Q: The target is a bacterial protein kinase domain-containing protein: MAERYSNQLSYGANNLVIALSETEVAKIFRGDTRSDIGSEAEKLKVANRINELMVRFIRLDYDDEHSWDMLIMERLYPLDFRSLEISKRELLLDVFEDELRQLHQAGFVHRDVRQPSDQSGERYDNVFLTNQGLRLIDAGISALRVQVGDKLFGKYLEIEEREMAEFRTYFLNR

The starting binder is a nanobody: QVQLQESGGGLVQAGGSLRLSCAASGSISNLIFRGWYRQAPGKQREFVAISNRGNIRAAGSVKGRFTISRDNAKNTVYLQMNSLEPEDTAVYYCNVVDGLIEYWGQGTQVTVSA

Structure prediction before any mutation:
């Protein structure tokens, strides 16, 4: 069995994420994954054309041995932000929010910045500090304005603005 | 290990300009932060300008007057300071962060006379 790269990229039993190399990971799709994988790949490509906030899409691939569709993306290496002084955390957040708003203006909304709370508290498993700054992963439920329309997209934006402010408080107080 | 050396400080009259340079001993292209801080006498060190992934932020007090930039081929970070005011008088420090390790220069004095 391929080694799991990060539990933070998994959604229970639906998608396994494995490291392919030092620079690439594969998100594994099973069932009717070709339609879902294509939608996620499209969303990543839209975001990647705007800035570097969303994890970089590389290619779609297929594993003949296991009959898996694979979404190939750059491999991220998380850093523990708690070691950074507050002034630097504030600058990272300013950049994060600016880049996320750039995606919003381009018609992309992530929708999964703050995952629902479990018994242990709030979860921000899709936001990583790396040596390149704050990054987002997992466009699985992200939305494009051209697909969902202006009205629904606007509602998603309001929610994500609120979640951005909550993330700032979380990131500064941990 | 990265070593940083600032240059370009000095005495300038209010309204004048200076360009600070920070030469690094290694590559600066893949660092989480490249920036400038300053410390006036009797004050804590404060943020001036920083870049992350090509995005540029400057402190409110210097916004529009100071610009950070870099030359990756020369491993050099710059701070262009325009419309200088006496309140900009401080020691200016270059700072870079790699893998959460901070590197600081020794500082260069900027003095702005009325």
């Amino acid at each position: 069995m391929a080694e799991r790269y990060s539990n933070q990229l998994s959604y229970g039993a639906n998608n396994l994420v494995i490291a392919l190399s030092e620079t690439e990971v594969a998100k594994i799709f099973r069932g009717d994954t070709r339609s879902d994988i294509g939608s996620e790949a499209e969303k990543l490509k839209v975001a990647n054309r705007i800035n570097e906030l969303m994890v970089r899409f590389i290619r779609l691939d297929y594993d003949d041995e296991h009959s898996w569709d694979m979404l190939i993306m750059e491999r991220l290496y998380p850093l523990d932000f708690r070691s950074l002084e507050i002034s630097k955390r504030e600058l990272l957040l300013d950049v994060f929010e600016d880049e996320l708003r750039q995606l919003h203006q381009a018609g992309f909304v992530h929708r999964d910045v703050r995952q629902p709370s479990d018994q242990s508290g709030e979860r921000y498993d899709n936001v990583f500090l790396t040596n390149q700054g704050l990054r987002l992963i997992d466009a699985g439920i992200s939305a494009l304005r051209v697909q969902v329309g202006d009205k629904l997209f606007g509602k998603y934006l309001e929610i994500e603005e609120r979640e951005m402010a909550e993330f700032r408080t979380y990131f500064l107080n941990r | 290990q990265v070593q940083l050396q600032e240059s370009g400080g000095g005495l300038v009259q209010a309204g004048g300009s200076l360009r600070l340079s920070c030469a690094a001993s290694g590559s600066i292209s893949n660092l989480i932060f490249r920036g400038w801080y300053r410390q006036a006498p009797g004050k804590q060190r404060e943020f001036v300008a920083i870049s992350n992934r090509g995005n540029i932020r400057a402190a409110g007090s210097v916004k529009g007057r100071f610009t950070i930039s870099r030359d990756n081929a020369k491993n050099t970070v710059y701070l262009q300071m325009n419309s200088l005011e006496p309140e900009d008088t401080a020691v200016y420090y270059c700072n870079v962060v790699d893998g959460l390790i901070e590197y600081w220069g020794q500082g260069t004095q900027v003095t702005v006379s009325a």

How does it sit?

A: Structures and binding effects here are a model's predictions, presumably reasonable but unmeasured. Numbering is sequential along each chain, not an antibody scheme. CDR1 and CDR2 cover a target helix bearing Lys88, Leu91 and Val95, while CDR1 and CDR3 hydrogen-bond to the target's loop residue Asn131.

Q: In CDR2, Arg53 forms a salt bridge with target Glu99 and hydrogen-bonds to the target backbone, while Asn55 rests on target Val95. Is Arg53Val with Asn55Val an upgrade?

A: No, a large predicted downgrade, with no reliable binding position. Valine cannot replace arginine's charge or hydrogen bonds, though either substitution could be responsible.

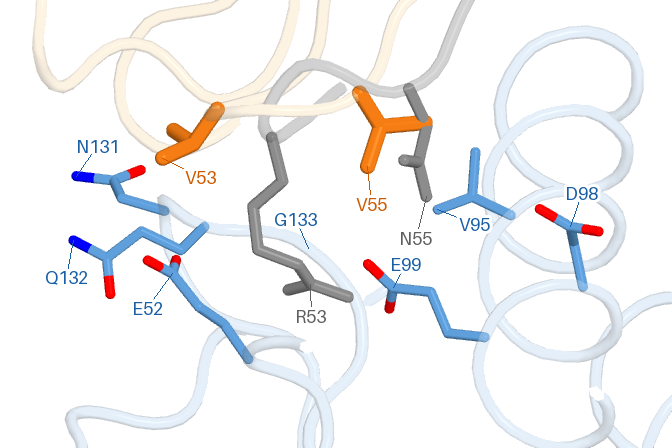
Arg53Val and Asn55Val near target Val95 and Glu99, with old side chains gray, new ones orange and target residues blue. The close-ups each come from a single predicted structure, whose polar contacts are dashed; only those that persist from model to model count as bonds in the text.

Q: CDR2's Arg57 lies against target Leu91 and pairs with Asp94. What does Arg57Thr do to the interaction?

A: It loosens the modelled interaction greatly, leaving the placement uncertain. Threonine probably lacks the reach and charge for that pairing.

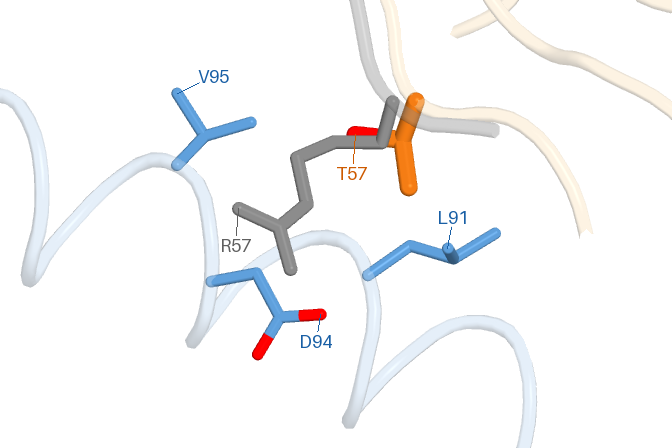
Arg57Thr beside target Leu91, Asp94 and Val95.

Q: CDR1's Leu31 grazes target Asn131. Does Leu31Ile, together with Arg53Ser at the Glu99 salt bridge, improve on the current lead?

A: No, predicted binding is far worse, without a trustworthy pose. Losing Arg53 is again a suspect, but is not isolated.

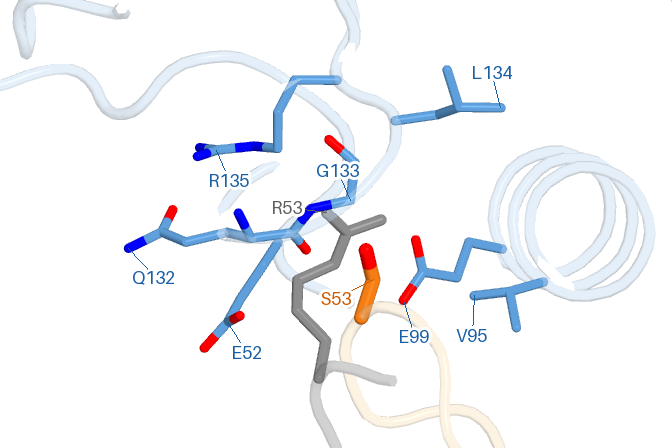
Arg53Ser overlaid on the earlier pose, near target Glu99, Gln132 and Leu134.

Q: In CDR3, Gly99's backbone hydrogen-bonds to target Asn131, and Glu102 brushes target Lys88. Can Gly99Thr with Glu102Leu out-bind the current lead?

A: No, it is predicted to fall far short, and finds no dependable fit. Threonine might distort the loop, or leucine might suit the lysine poorly.

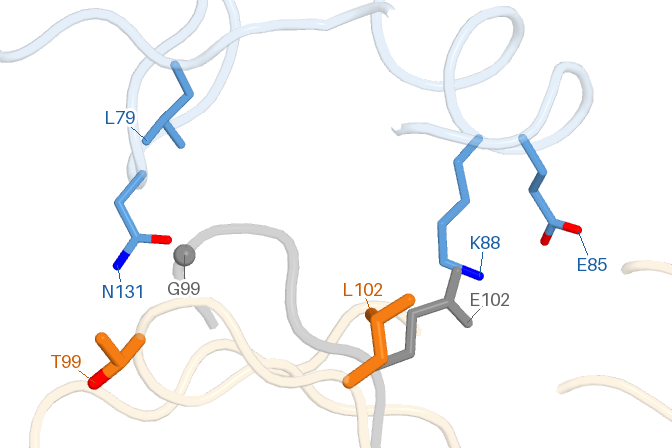
Gly99Thr and Glu102Leu overlaid on the earlier pose, near target Lys88 and Asn131.

Q: The binder's Asn52 hydrogen-bonds to the backbone of target Gln132, and its Asp98 to target Asn131. Is Asn52Asp with Asp98Phe an upgrade?

A: No, a steep computed downgrade, with no convincing arrangement. Aspartate lacks asparagine's hydrogen-bond donor and phenylalanine has no polar group, so both bonds may be at risk.

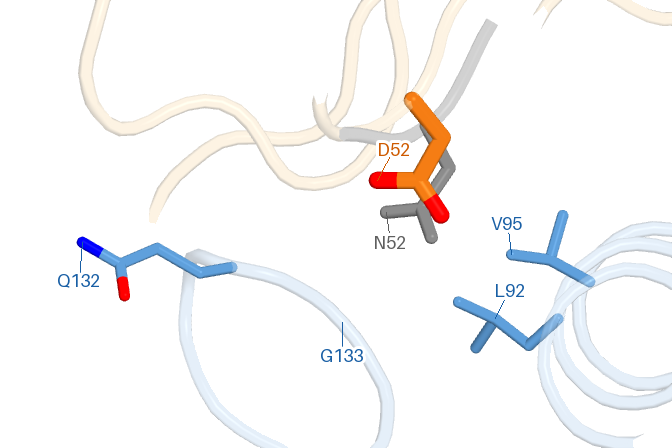
Asn52Asp near target Leu92, Val95 and Gln132.

Q: Asn55 touches only target Val95. What does Asn55Tyr do?

A: It tightens the predicted interaction and becomes the current lead. Tyrosine lies along target Val95, Asp98 and Glu99, hydrogen-bonding to target Asp98 and Gln102. Its ring probably covers more of the helix while carrying a hydroxyl to new partners.

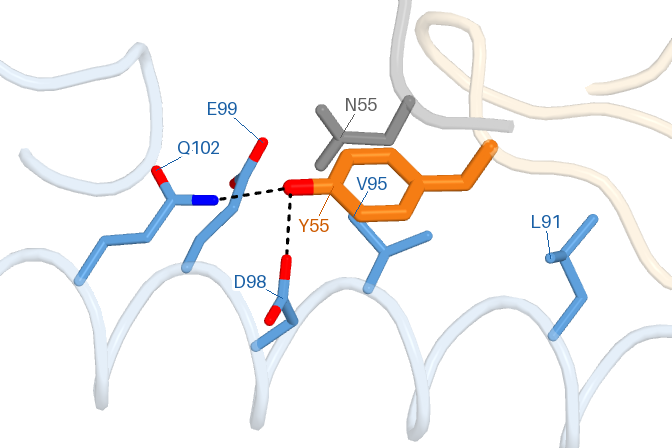
Asn55Tyr beside target Val95, Asp98, Glu99 and Gln102.

Q: With Tyr55 making those contacts, is Tyr55Gln an upgrade on the current lead?

A: No, it is a predicted downgrade. Glutamine keeps target Val95 and hydrogen-bonds to target Glu99, but loses the tyrosine's hydrogen-bond partners. Polarity alone apparently cannot replace the ring and its reach.

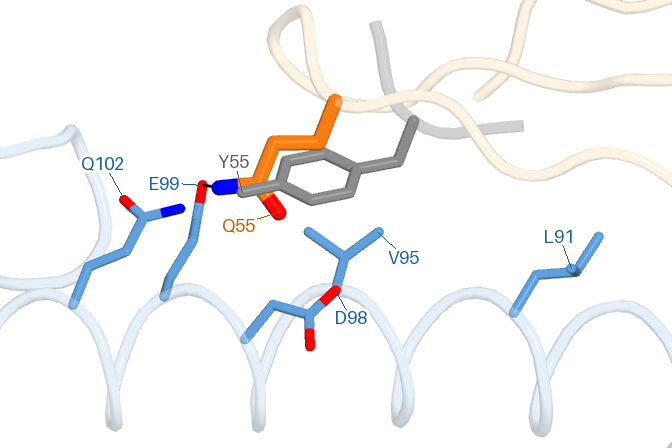
Tyr55Gln beside target Val95, Asp98, Glu99 and Gln102.

Q: CDR2's Ile56 skims target Leu91, and the binder's Asp98 bonds to target Asn131. Can Ile56Lys with Asp98Ala out-bind the current lead?

A: No, it falls short in the model. Neither new residue holds a lasting contact, and the binder's Asn30 loses its hydrogen bonds to target Asn131 and Gln132. A weaker hold on that loop may explain it.

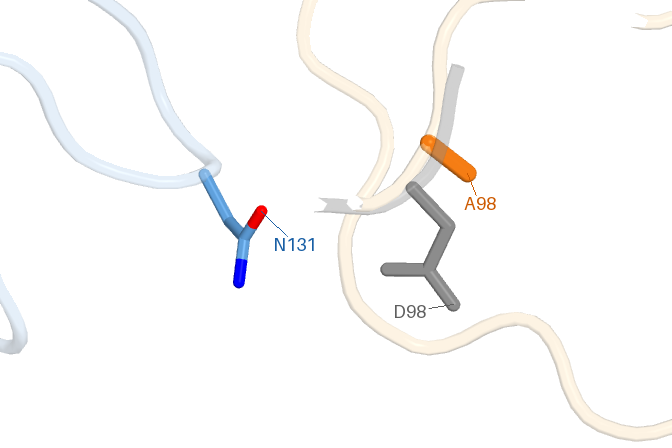
Asp98Ala near target Asn131.

Q: Asn52 now touches target Leu91 as well as Gln132's backbone, while CDR3's Asn95 only just reaches target Lys88. Is Asn52Leu with Asn95Gln an upgrade?

A: No, more of a predicted sidegrade, so it is not kept. Leucine gives up the hydrogen bond but nestles against target Leu91 and Leu92, and glutamine bonds to Lys88. Gains and losses may cancel.

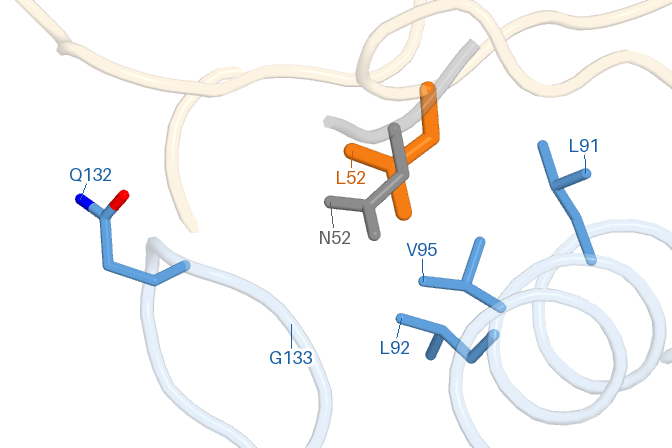
Asn52Leu among target Leu91, Leu92 and Gln132.

Q: Leu31 still grazes target Asn131, and Arg57 now pairs with target Glu90 and Asp94. What does Leu31Val with Arg57Ile do?

A: It loosens the computed interaction sharply. Val31 remains peripheral, while Ile57 meets target Val95 and forms no salt bridges. The lost charge is the likelier cause, given Arg57Thr.

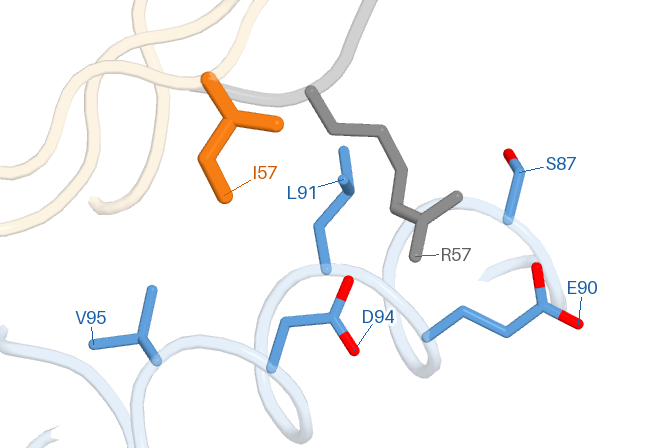
Arg57Ile near target Glu90, Leu91, Asp94 and Val95.

Q: CDR1's Asn30 hydrogen-bonds to target Asn131 and Gln132, with Leu31 at the margin. Is Asn30Gly with Leu31Phe an upgrade on the current lead?

A: Yes, a predicted upgrade, and both are carried forward. Gly30 keeps the backbone bond to Asn131, Phe31 makes little contact, and Arg53 gains a salt bridge with target Glu52. Other hydrogen bonds disappear, so the contacts do not clearly explain the gain.

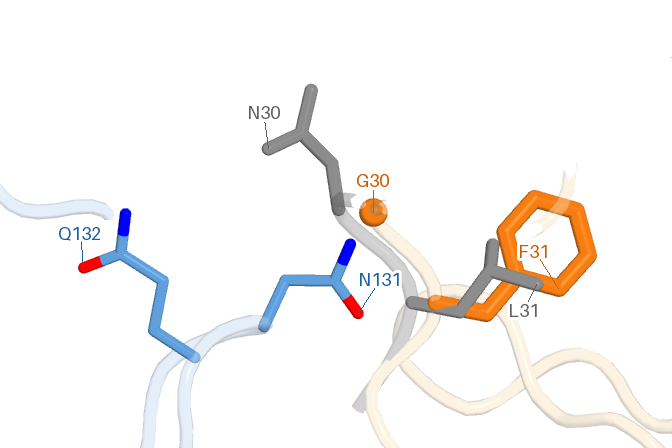
Asn30Gly and Leu31Phe beside target Asn131 and Gln132.

Q: CDR3's Val97 and Glu102 both lie at the fringe of target Lys88. Can Val97Gln with Glu102Asn out-bind the current lead?

A: Yes, it is predicted to, and takes over as lead. Both new amides hydrogen-bond to Lys88, although framework Tyr37 loses its own bond there. Their oxygens plausibly suit the lysine's charged tip, but neither earns separate credit.

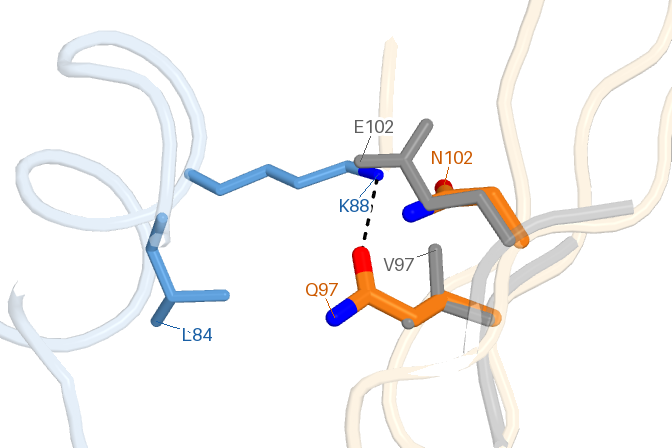
Val97Gln and Glu102Asn near target Leu84 and Lys88.

Q: CDR1's Phe33 sits among target Leu84, Lys88, Leu91 and Leu92, and CDR3's Leu100 touches target Leu79. Is Phe33Trp with Leu100Met an upgrade?

A: No, a large modelled downgrade. Tryptophan loses Leu84, methionine picks it up, and the binder's Ile50 leaves target Ser87. The bigger ring may fit poorly, though such modest shifts hardly explain the drop.

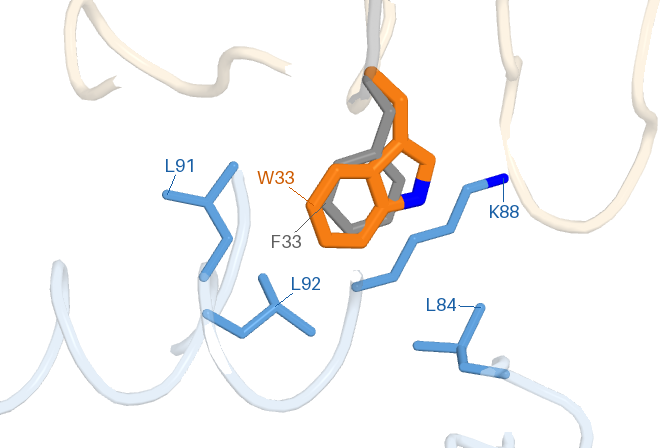
Phe33Trp among target Leu84, Lys88, Leu91 and Leu92.

Q: The binder's Asn95 hydrogen-bonds to target Lys88 in this lead. What does Asn95Arg do?

A: It loosens the predicted interaction severely, and no credible pose emerges. Arginine probably crowds and repels the lysine, whereas neutral asparagine or glutamine can bond to it.

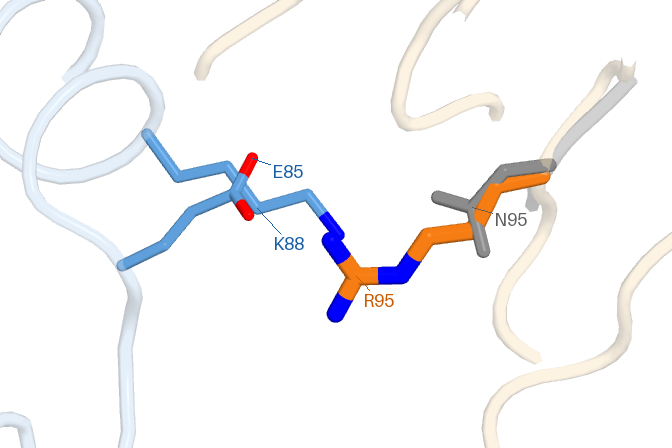
Asn95Arg overlaid on the earlier pose, near target Glu85 and Lys88.

Q: Asn52 now just rests against target Leu91. Is Asn52Asp alone an upgrade on the current lead?

A: No, it is a major predicted downgrade. Aspartate still touches Leu91, but the binder's Ile32 and Ile50 lose target Gly133 and Ser87 respectively. A negative charge is probably costly in this greasy spot, which accepted leucine in a paired mutant.

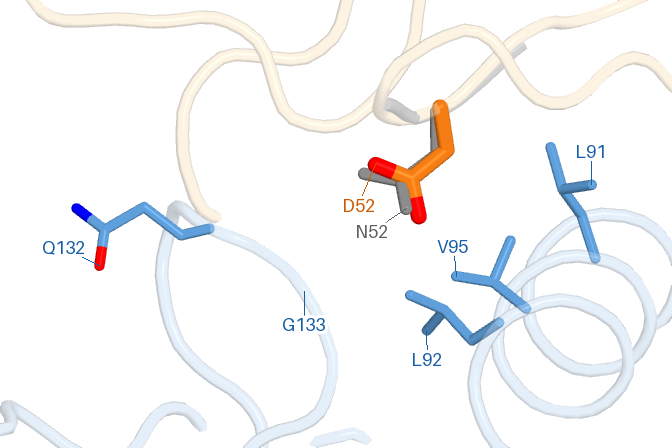
Asn52Asp among target Leu91, Leu92 and Val95.

Q: The binder's Gly30 backbone and Asp98 both hydrogen-bond to target Asn131. Can Gly30Leu with Asp98Asn out-bind the current lead?

A: No, the prediction is about a tie, so the lead stays. Both bonds survive, suggesting that position 30 works through its backbone and position 98 needs no charge.

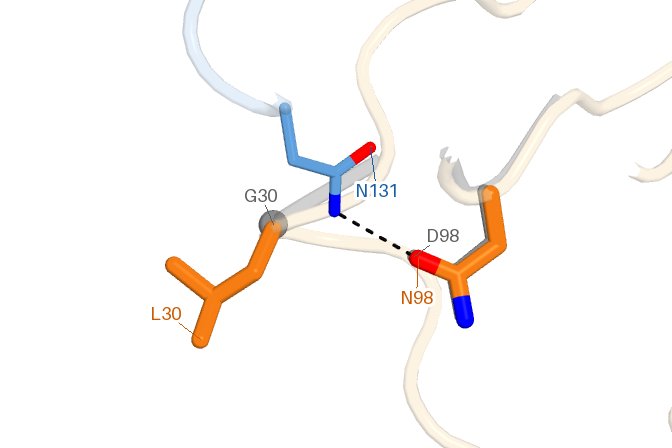
Gly30Leu and Asp98Asn beside target Asn131.

Q: Which design is best overall?

A: The one carrying Asn30Gly, Leu31Phe, Asn55Tyr, Val97Gln and Glu102Asn, with a confidently modelled interface and far better predicted binding than the start: QVQLQESGGGLVQAGGSLRLSCAASGSISGFIFRGWYRQAPGKQREFVAISNRGYIRAAGSVKGRFTISRDNAKNTVYLQMNSLEPEDTAVYYCNVQDGLINYWGQGTQVTVSA

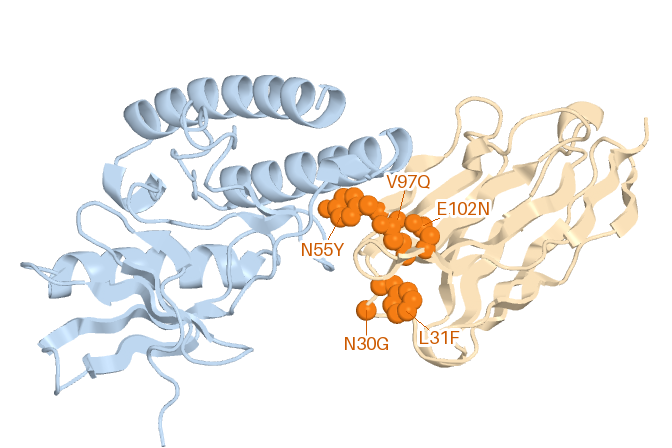
The final complex, with the target pale blue, the binder pale orange and side chains that differ from the start as orange spheres.

Q: What does this target want from a binder?

A: The predictions favor long, positive side chains facing the helix's acidic residues: binder Arg57 for target Glu90 and Asp94, and probably Arg53 for target Glu99. Between them, tyrosine at 55 covers target Val95 and bonds to target Asp98 and Gln102. Binder Phe33 and Ile50 supply hydrophobic contact around target Leu91.

Target Lys88 appears to prefer neutral amides at binder positions 95, 97 and 102. Target Asn131 is held by the backbone at 30 and 99 and a polar side chain at 98.

The predictions argue against a negative charge at binder position 52, a positive one at 95, and short, uncharged replacements for Arg57. On evidence from paired substitutions only, they also discourage replacing Arg53, enlarging Phe33 or Gly99, and making position 98 nonpolar.